How can a small protein grip a surface that offers so few charges? This site on a Streptomyces heme-binding protein consists of a glycine-rich strand edge flanked by helices, lined mostly with small or aliphatic side chains and a few polar ones. A binder has to satisfy backbone hydrogen bonds while covering that largely nonpolar surface. All structures and outcomes here are computed predictions, with no affinity measurements behind them.

Target: MDGAPVQAIQISQDKAYTAAGFGMPTAQWHEFMTQDAPLAAGAPTSIARFVPYGGGLPLMVDGRVVGGIGVSGGHWSADNTVAEAGVTALA

Starting binder, 68 residues: SPEWFVTIIFFPEGDDPDDPIELNVVIDRSQFDPDNLEGVEVTATRRDADGNEVERREPFANVPDFAQ

The two are predicted to dock like this:
């Protein structure tokens, strides 16, 4: 469902939060979970504000996480492309 | 939806996860022009560790310029 702005706003916030908190792209979590069934089963319901699919990226300065960006509203692959553009623009 | 929602989080002072600054941007995909940011709304908020809003500034007309 891509028509509900409240959920889309919250998803963009949670993608940024997830990426900043773990210091890695939210798309990377999808990769981890396809390779680890216990992680895939447990992580989504045990980690607060967790979004394990593309559209979230950490913001880095000198190898240190200073924040995150999260994008929602389209397919997660398009969201991730927009997020990548945002990182580049903020650099 | 015809909109992208973008959230940008910064941690003031670099490593304080309990006091992030959030920028919330709404982009109408049908009218988005990367060379012209008119109509893009940006809201700056602060949230506590539980995600509750504790401060909000009025929307900006343009996305803040983070470049040089």
């Amino acid at each position: 469902m891509d028509g509900a702005p409240v959920q889309a706003i919250q998803i963009s916030q949670d993608k940024a939060y997830t990426a900043a908190g773990f210091g890695m792209p939210t798309a990377q979590w999808h990769e981890f979970m396809t390779q680890d069934a216990p992680l895939a089963a447990g992580a989504p319901t045990s980690i607060a504000r967790f979004v394990p699919y593309g559209g979230g990226l950490p913001l880095m300065v000198d190898g240190r996480v200073v924040g995150g960006i999260g994008v929602s509203g389209g397919h997660w692959s398009a969201d991730n492309t927009v997020a990548e553009a945002g990182v580049t623009a903020l650099a | 939806s015809p909109e992208w929602f973008v959230t940008i989080i910064f941690f003031p002072e670099g490593d304080d996860p309990d006091d992030p600054i959030e920028l919330n941007v709404v982009i109408d995909r049908s009218q988005f022009d990367p060379d012209n940011l008119e109509g893009v709304e940006v809201t700056a908020t602060r949230r506590d560790a539980d995600g509750n809003e504790v401060e909000r500034r009025e929307p900006f007309a343009n996305v803040p310029d983070f470049a040089q």

The binder's first strand pairs with the target's edge, residues 5, 7, 9 and 11 bonding through the backbone to target Ser72, Gly70, Gly68 and Val66. Each round makes swaps in the best binder so far, the incumbent.

Problem: What binding outcome is expected from P2R, E3H, F5Y and N24H?

Solution: Binding is likely improved over the start, and these swaps carry forward. Tyr5 keeps phenylalanine's packing on target Pro5, Ala8 and Ile9. His24, on the second strand, settles against target Gln13, which asparagine only grazed, and binder Trp4 gains a hydrogen bond to target Asp79. Arg2 and His3 contribute little contact. No single swap can take the credit.

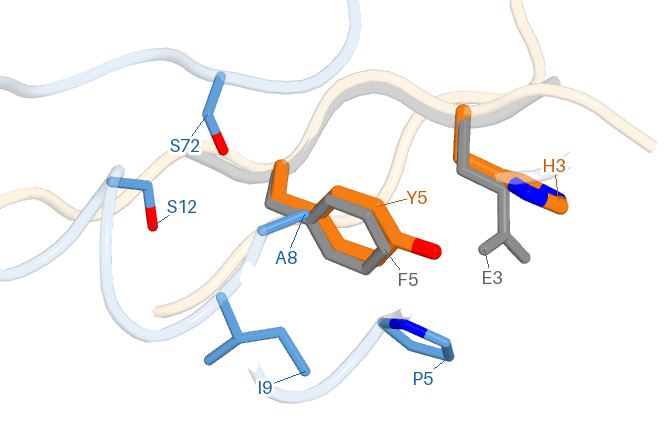
F5Y and E3H near target Pro5, Ala8, Ile9 and Ser72, with old side chains gray, new ones orange and target residues blue. Only one of the repeated predictions is pictured each time, with dashes for its possible hydrogen bonds; the text goes by what most predictions agree on, which may be fewer bonds.

Problem: With W4F, H24N and R46Y, would the binder hold on more firmly?

Solution: Yes, it is predicted to, and it becomes the incumbent. Phe4 gives up tryptophan's bond to target Asp79 and its contact with Gly73, keeps Val71 and Val82, and adds Ala78. The smaller ring may suit this nonpolar patch. Asn24 again only grazes target Gln13, and Tyr46 has no lasting target contact. Evidently the design can do without the previous round's new contacts.

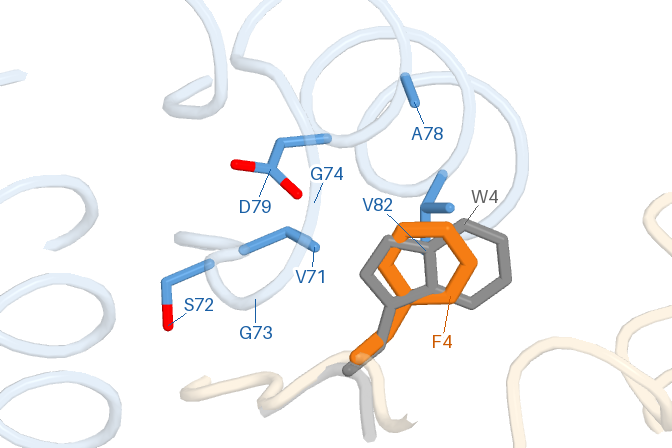
W4F beside target Val71, Ala78, Asp79 and Val82.

Problem: Can R2P, F4W, Y5F and Y46R be regarded as beneficial?

Solution: No, these reversions are predicted to be strongly detrimental. Trp4 trades target Ala78 for Gly73, Phe5 loses Gly73, and binder Phe32 and Phe60 leave target Val82 and Ala89. Positions 2 and 46 still make no lasting contact. The earlier swaps seem to matter as a set.

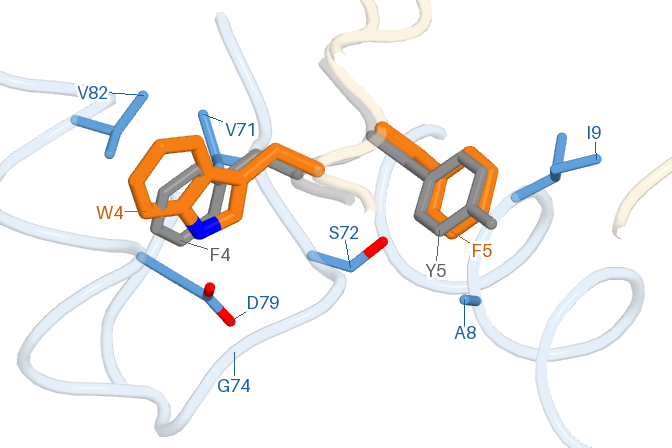
Y5F and F4W near target Ala8, Ile9, Val71 and Val82.

Problem: What do Y5M, V63Y and A67T do to affinity?

Solution: They lower predicted affinity sharply. Met5 retains target Ala8 and Ile9 but loses Pro5 and Gly73, perhaps because a flexible chain covers less than a ring. In the binder's helix, Tyr63 loses valine's packing on target Leu90, which Thr67 only brushes.

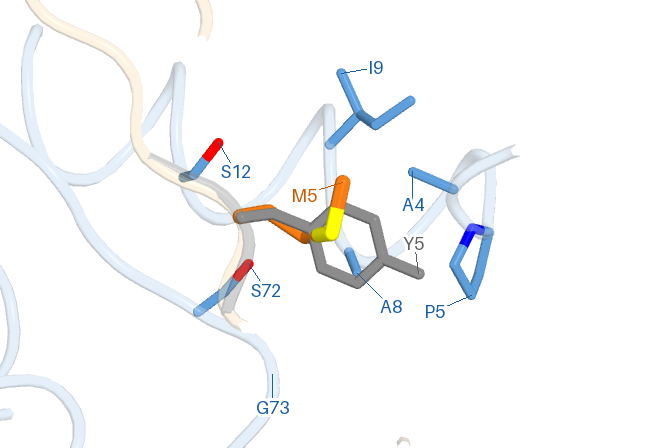
Y5M near target Pro5, Ala8, Ile9 and Gly73.

Problem: How are T7Y, F11I and G14Y expected to compare with the incumbent?

Solution: Binding is likely impaired. Tyr7 reaches target Ala16 but forfeits threonine's hydrogen bond to Ser12, suggesting that a short hydroxyl side chain fits better here. Ile11 preserves the backbone bond and the packing on target Gly67, while Tyr14 stays clear of the target.

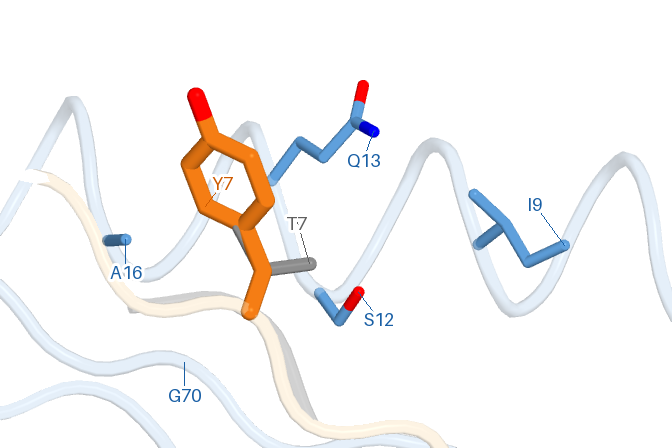
T7Y beside target Ser12, Gln13 and Ala16.

Problem: Would S1V, V6A, E22R and F32Y give a firmer hold?

Solution: No, the modelled hold is weaker. Ala6 is probably too short to keep valine's packing on target Ile69 and Val71. Arg22, on the second strand, loses glutamate's hydrogen bond to target Gln13. Tyr32 still rests on target Val82, and Val1 finds no stable contact.

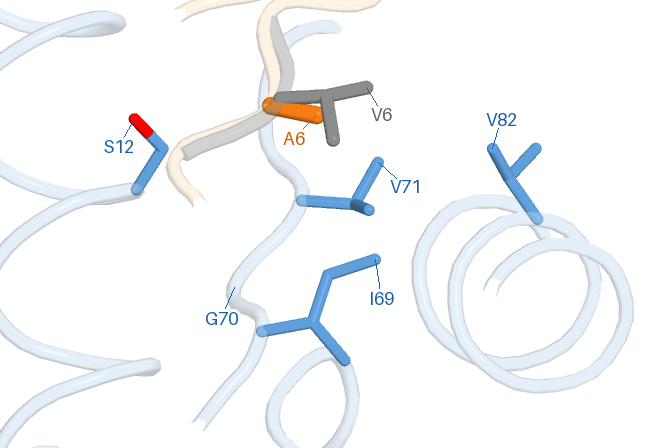
V6A near target Ile69, Gly70 and Val71.

Problem: Do Y5S, I8V and N24H benefit engagement of the target?

Solution: No, they are computed to harm it greatly. Ser5, like methionine, loses target Pro5 and Gly73. Val8 keeps target Ile69 and adds Leu90. His24 bonds to target Gln13 and touches Met1, but binder Glu22 loses its own bond to Gln13. The missing ring at position 5 is a plausible cause.

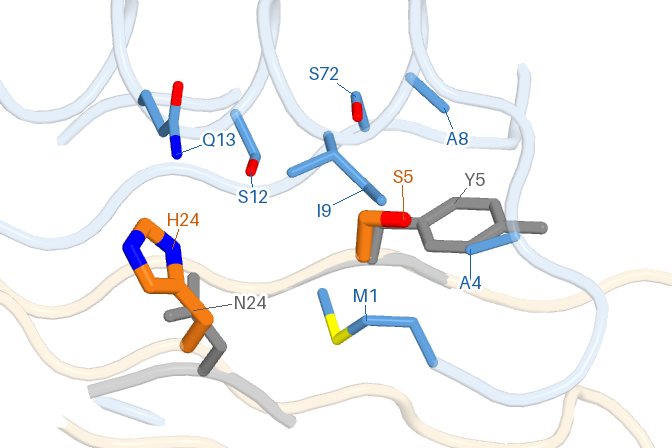
Y5S and N24H near target Met1, Ala8, Ile9 and Gln13.

Problem: How does affinity respond to F4M, Y5D and V6Q?

Solution: Predicted affinity falls steeply. The complex cannot be modelled reliably, so the new contacts are unknown. The old residues covered target Pro5, Ile9, Ile69, Val71 and Val82, and placing a carboxylate and an amide against such greasy groups probably costs them water with little in return.

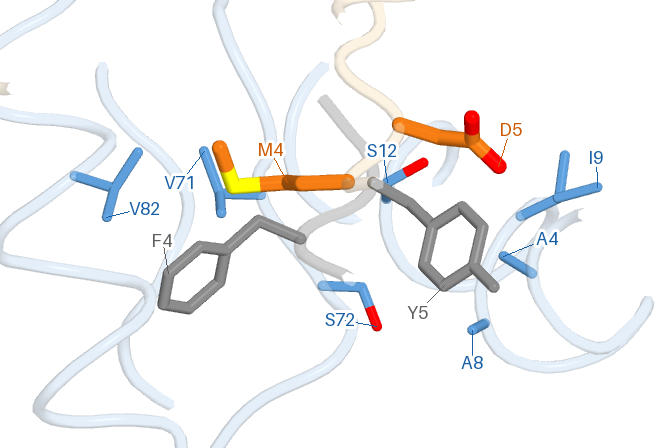
Y5D and F4M with target Ala8, Ile9, Val71 and Val82.

Problem: What is the expected outcome of I9L, F11V and F60Y?

Solution: Binding is likely worse than the incumbent's. Leu9 keeps target Ala16 but exchanges packing on Gly68 for Tyr17. Val11 loses target Gly67, and Tyr60 in the helix loses target Leu90. The backbone bonds at 9 and 11 survive, pointing to side-chain fit as the trouble.

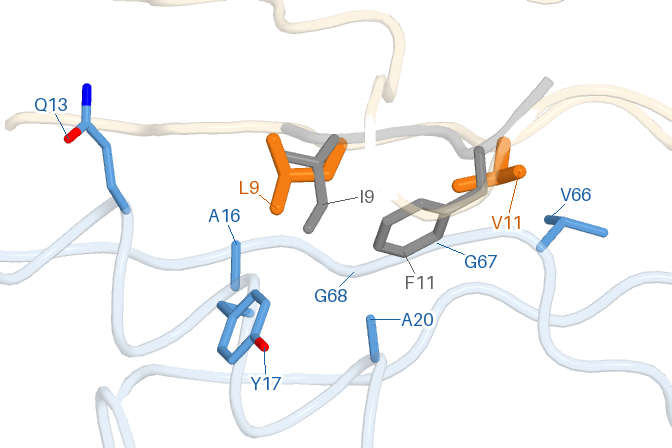
I9L and F11V near target Ala16, Tyr17, Gly67 and Gly68.

Problem: Would F66L alone tighten the binder's grip?

Solution: Yes, the predicted grip is firmer, and this is the new incumbent. Neither residue at this helix position stays in contact with the target, so the effect is presumably indirect. Binder Thr7 gains packing on target Ala16 and a bond to Gln13's backbone, and binder Asn24 also bonds to Gln13. Some packing is lost, including that of binder Tyr5 on target Gly73.

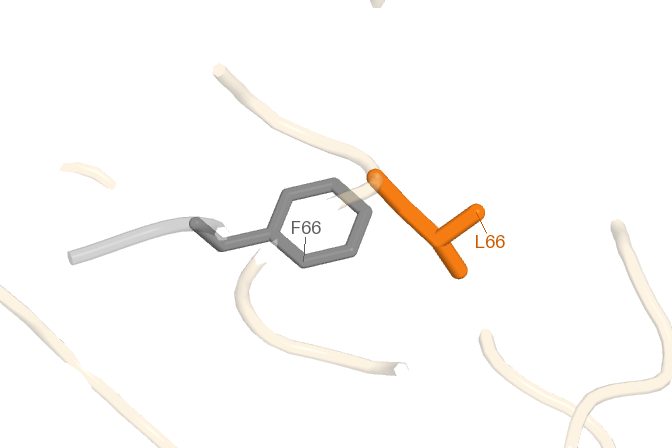
F66L, with the old binder laid onto the new pose and no target residue close enough to draw.

Problem: Can R2H, I9M, F11N and R29Y be counted as helpful?

Solution: No, they are predicted to be very damaging. Met9 trades packing on target Gly67 and Gly68 for Tyr17. Asn11 keeps its backbone bond but loses phenylalanine's cover of target Ala20 and Gly67, a patch that probably offers an amide little. His2 and Tyr29 lose the arginines' faint loop contacts.

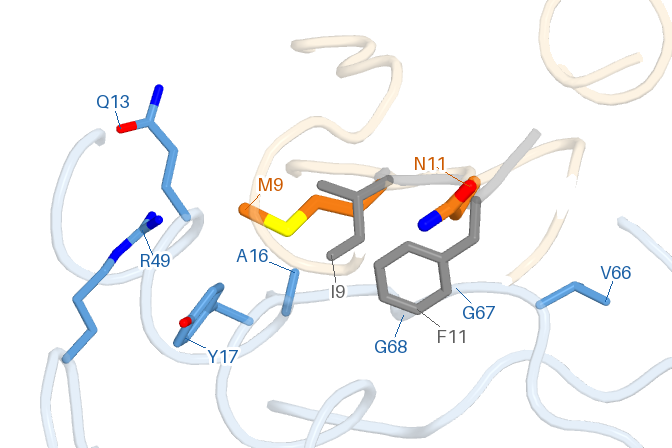
I9M and F11N near target Ala16, Tyr17, Gly67 and Gly68.

Problem: What does P17L do to affinity?

Solution: It lowers computed affinity markedly. Proline in this binder loop has no lasting target contact, whereas leucine skims target Tyr17, Ala20 and Gly21. Binder Thr7 and Asn24 lose their bonds to target Gln13, and binder Phe60 leaves target Leu90. The altered loop may disturb how this particular design sits.

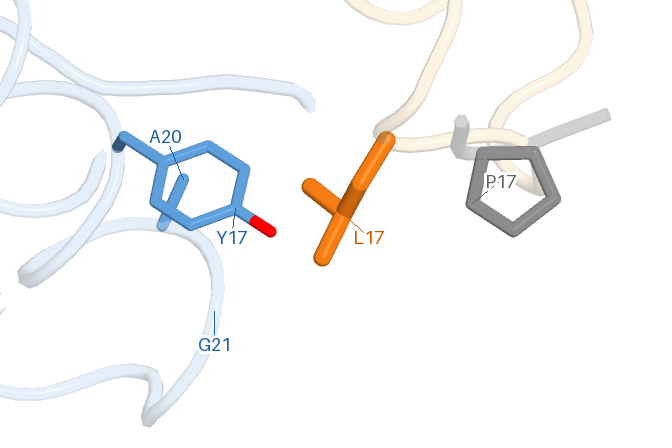
P17L near target Tyr17, Ala20 and Gly21.

Problem: How should R2M, F4I and F11H fare against the incumbent?

Solution: Binding is likely much impaired. Ile4 keeps target Val82 but loses Val71 and Ala78. His11, though aromatic, loses target Ala20 and Gly67, and Met2 gives up a glancing contact with target Asp2. Positions 4 and 11 both appear to suit a broad, nonpolar ring.

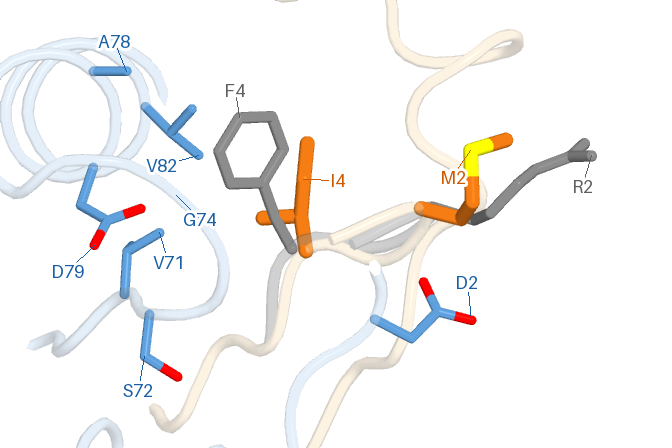
F4I and R2M near target Asp2, Val71, Ala78 and Val82.

Problem: With P17L, R29K and P34A, would the binder hold more firmly?

Solution: Yes, the modelled hold is firmer, and this design takes over as incumbent. Lys29 hydrogen-bonds to the backbone of target Gly73, in a loop that arginine only skimmed. Ala34 grazes target Ala85 as proline did, and Leu17 now stays off the target. Since P17L alone fared badly, its companions apparently make the difference, with the lysine bond the most visible candidate.

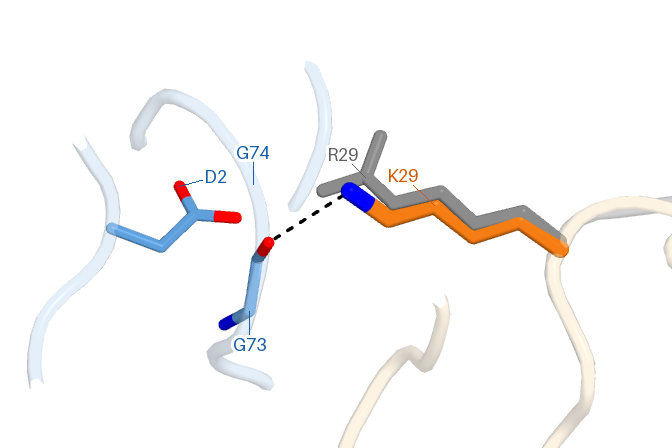
R29K beside target Asp2, Gly73 and Gly74.

Problem: Are the loop swaps D16T, P20Y and G39S beneficial?

Solution: No, they are predicted to be highly detrimental. From positions that had no lasting contact, Thr16 reaches target Val65 and Tyr20 bonds to target Arg49, while Ser39 remains apart. However, binder Leu37 and Glu38 leave target Ala89, and binder Phe60 leaves target Leu90, losses that may outweigh the gains.

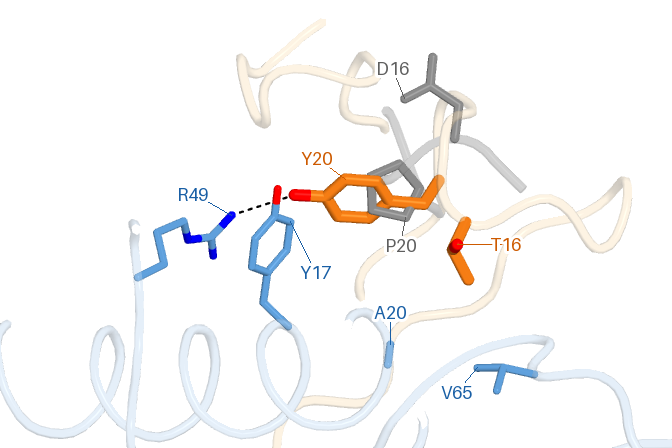
P20Y and D16T near target Tyr17, Arg49 and Val65.

Problem: What happens to affinity with V6H, T7R and I9L?

Solution: Predicted affinity drops greatly. His6 loses target Ile69, Arg7 loses threonine's bonds to target Ser12 and Gln13, and Leu9 no longer packs on target Ala20, Gly67 or Gly68. Binder Glu22 and Asn24 also release target Gln13. All three original residues are beta-branched, a shape that favors strands and may fit this close pairing.

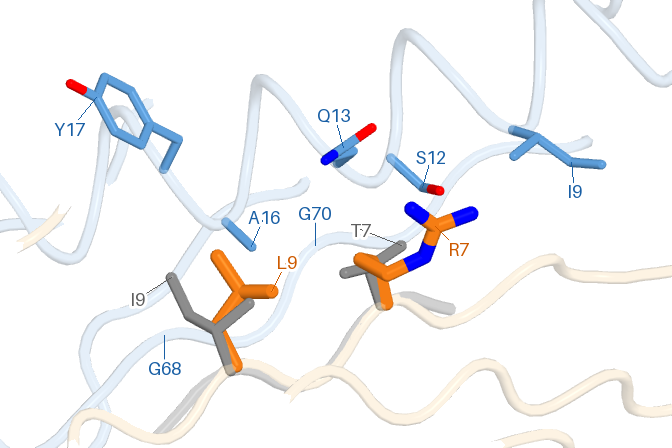
T7R and I9L near target Ser12, Gln13, Ala16 and Gly68.

Problem: What outcome is expected from P20Y by itself?

Solution: Binding is likely far weaker than the incumbent's. Tyr20 again bonds to target Arg49, but binder Leu37, Glu38 and Phe60 lose packing on target Ala85, Ala89 and Gly86, respectively. This swap alone is enough to do harm, perhaps by shifting the binder away from that helix or removing proline's restraint on the loop.

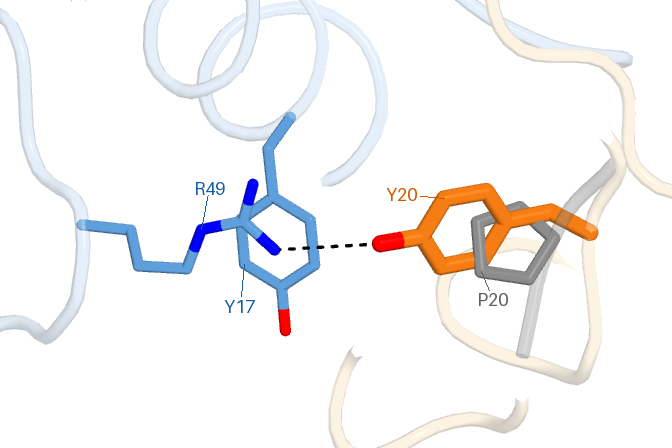
P20Y near target Tyr17 and Arg49.

The best design overall comes from the P17L, R29K and P34A round and also carries P2R, E3H, W4F, F5Y, R46Y and F66L. It has a confidently modelled interface and is predicted to bind far better than the start.

Final binder: SRHFYVTIIFFPEGDDLDDPIELNVVIDKSQFDADNLEGVEVTATYRDADGNEVERREPFANVPDLAQ

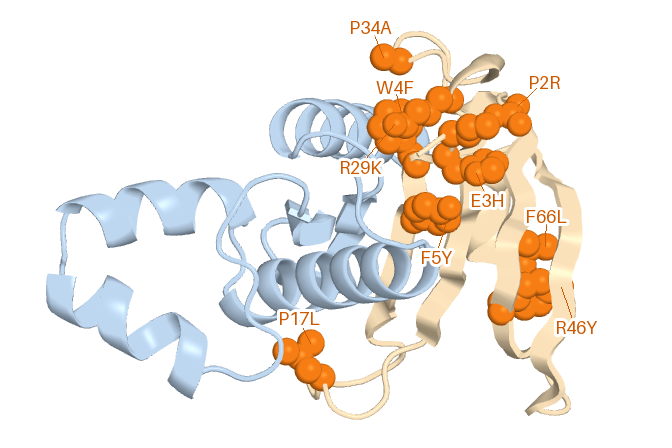
The whole final complex, with the target pale blue, the binder pale orange and side chains that differ from the start as orange spheres.

The predictions favor a binder strand paired along target Val66 to Ser72 and fitted with the right side chains, though most positions were tested only in combination. Rings suit three places: Phe4 on target Val71 and Val82, Tyr5 on target Pro5, Ala8 and Ile9, and Phe11 over target Ala20 and Gly67. Between them, branched Val6 and Ile9 cover target Ile69, Val71 and Ala16, while Thr7 offers a small hydroxyl to target Ser12 and Gln13.

Around that strand, the favored design bonds Glu22 and Asn24 to target Gln13 and Lys29 to target Gly73, and rests Leu37 and Phe60 on the target helix bearing Ala85 to Leu90. The predictions argue against small or charged replacements for the rings, polar groups on the nonpolar patches, bulk at position 7, and tyrosine in place of binder Pro20, whose new hydrogen bond comes with lost packing elsewhere.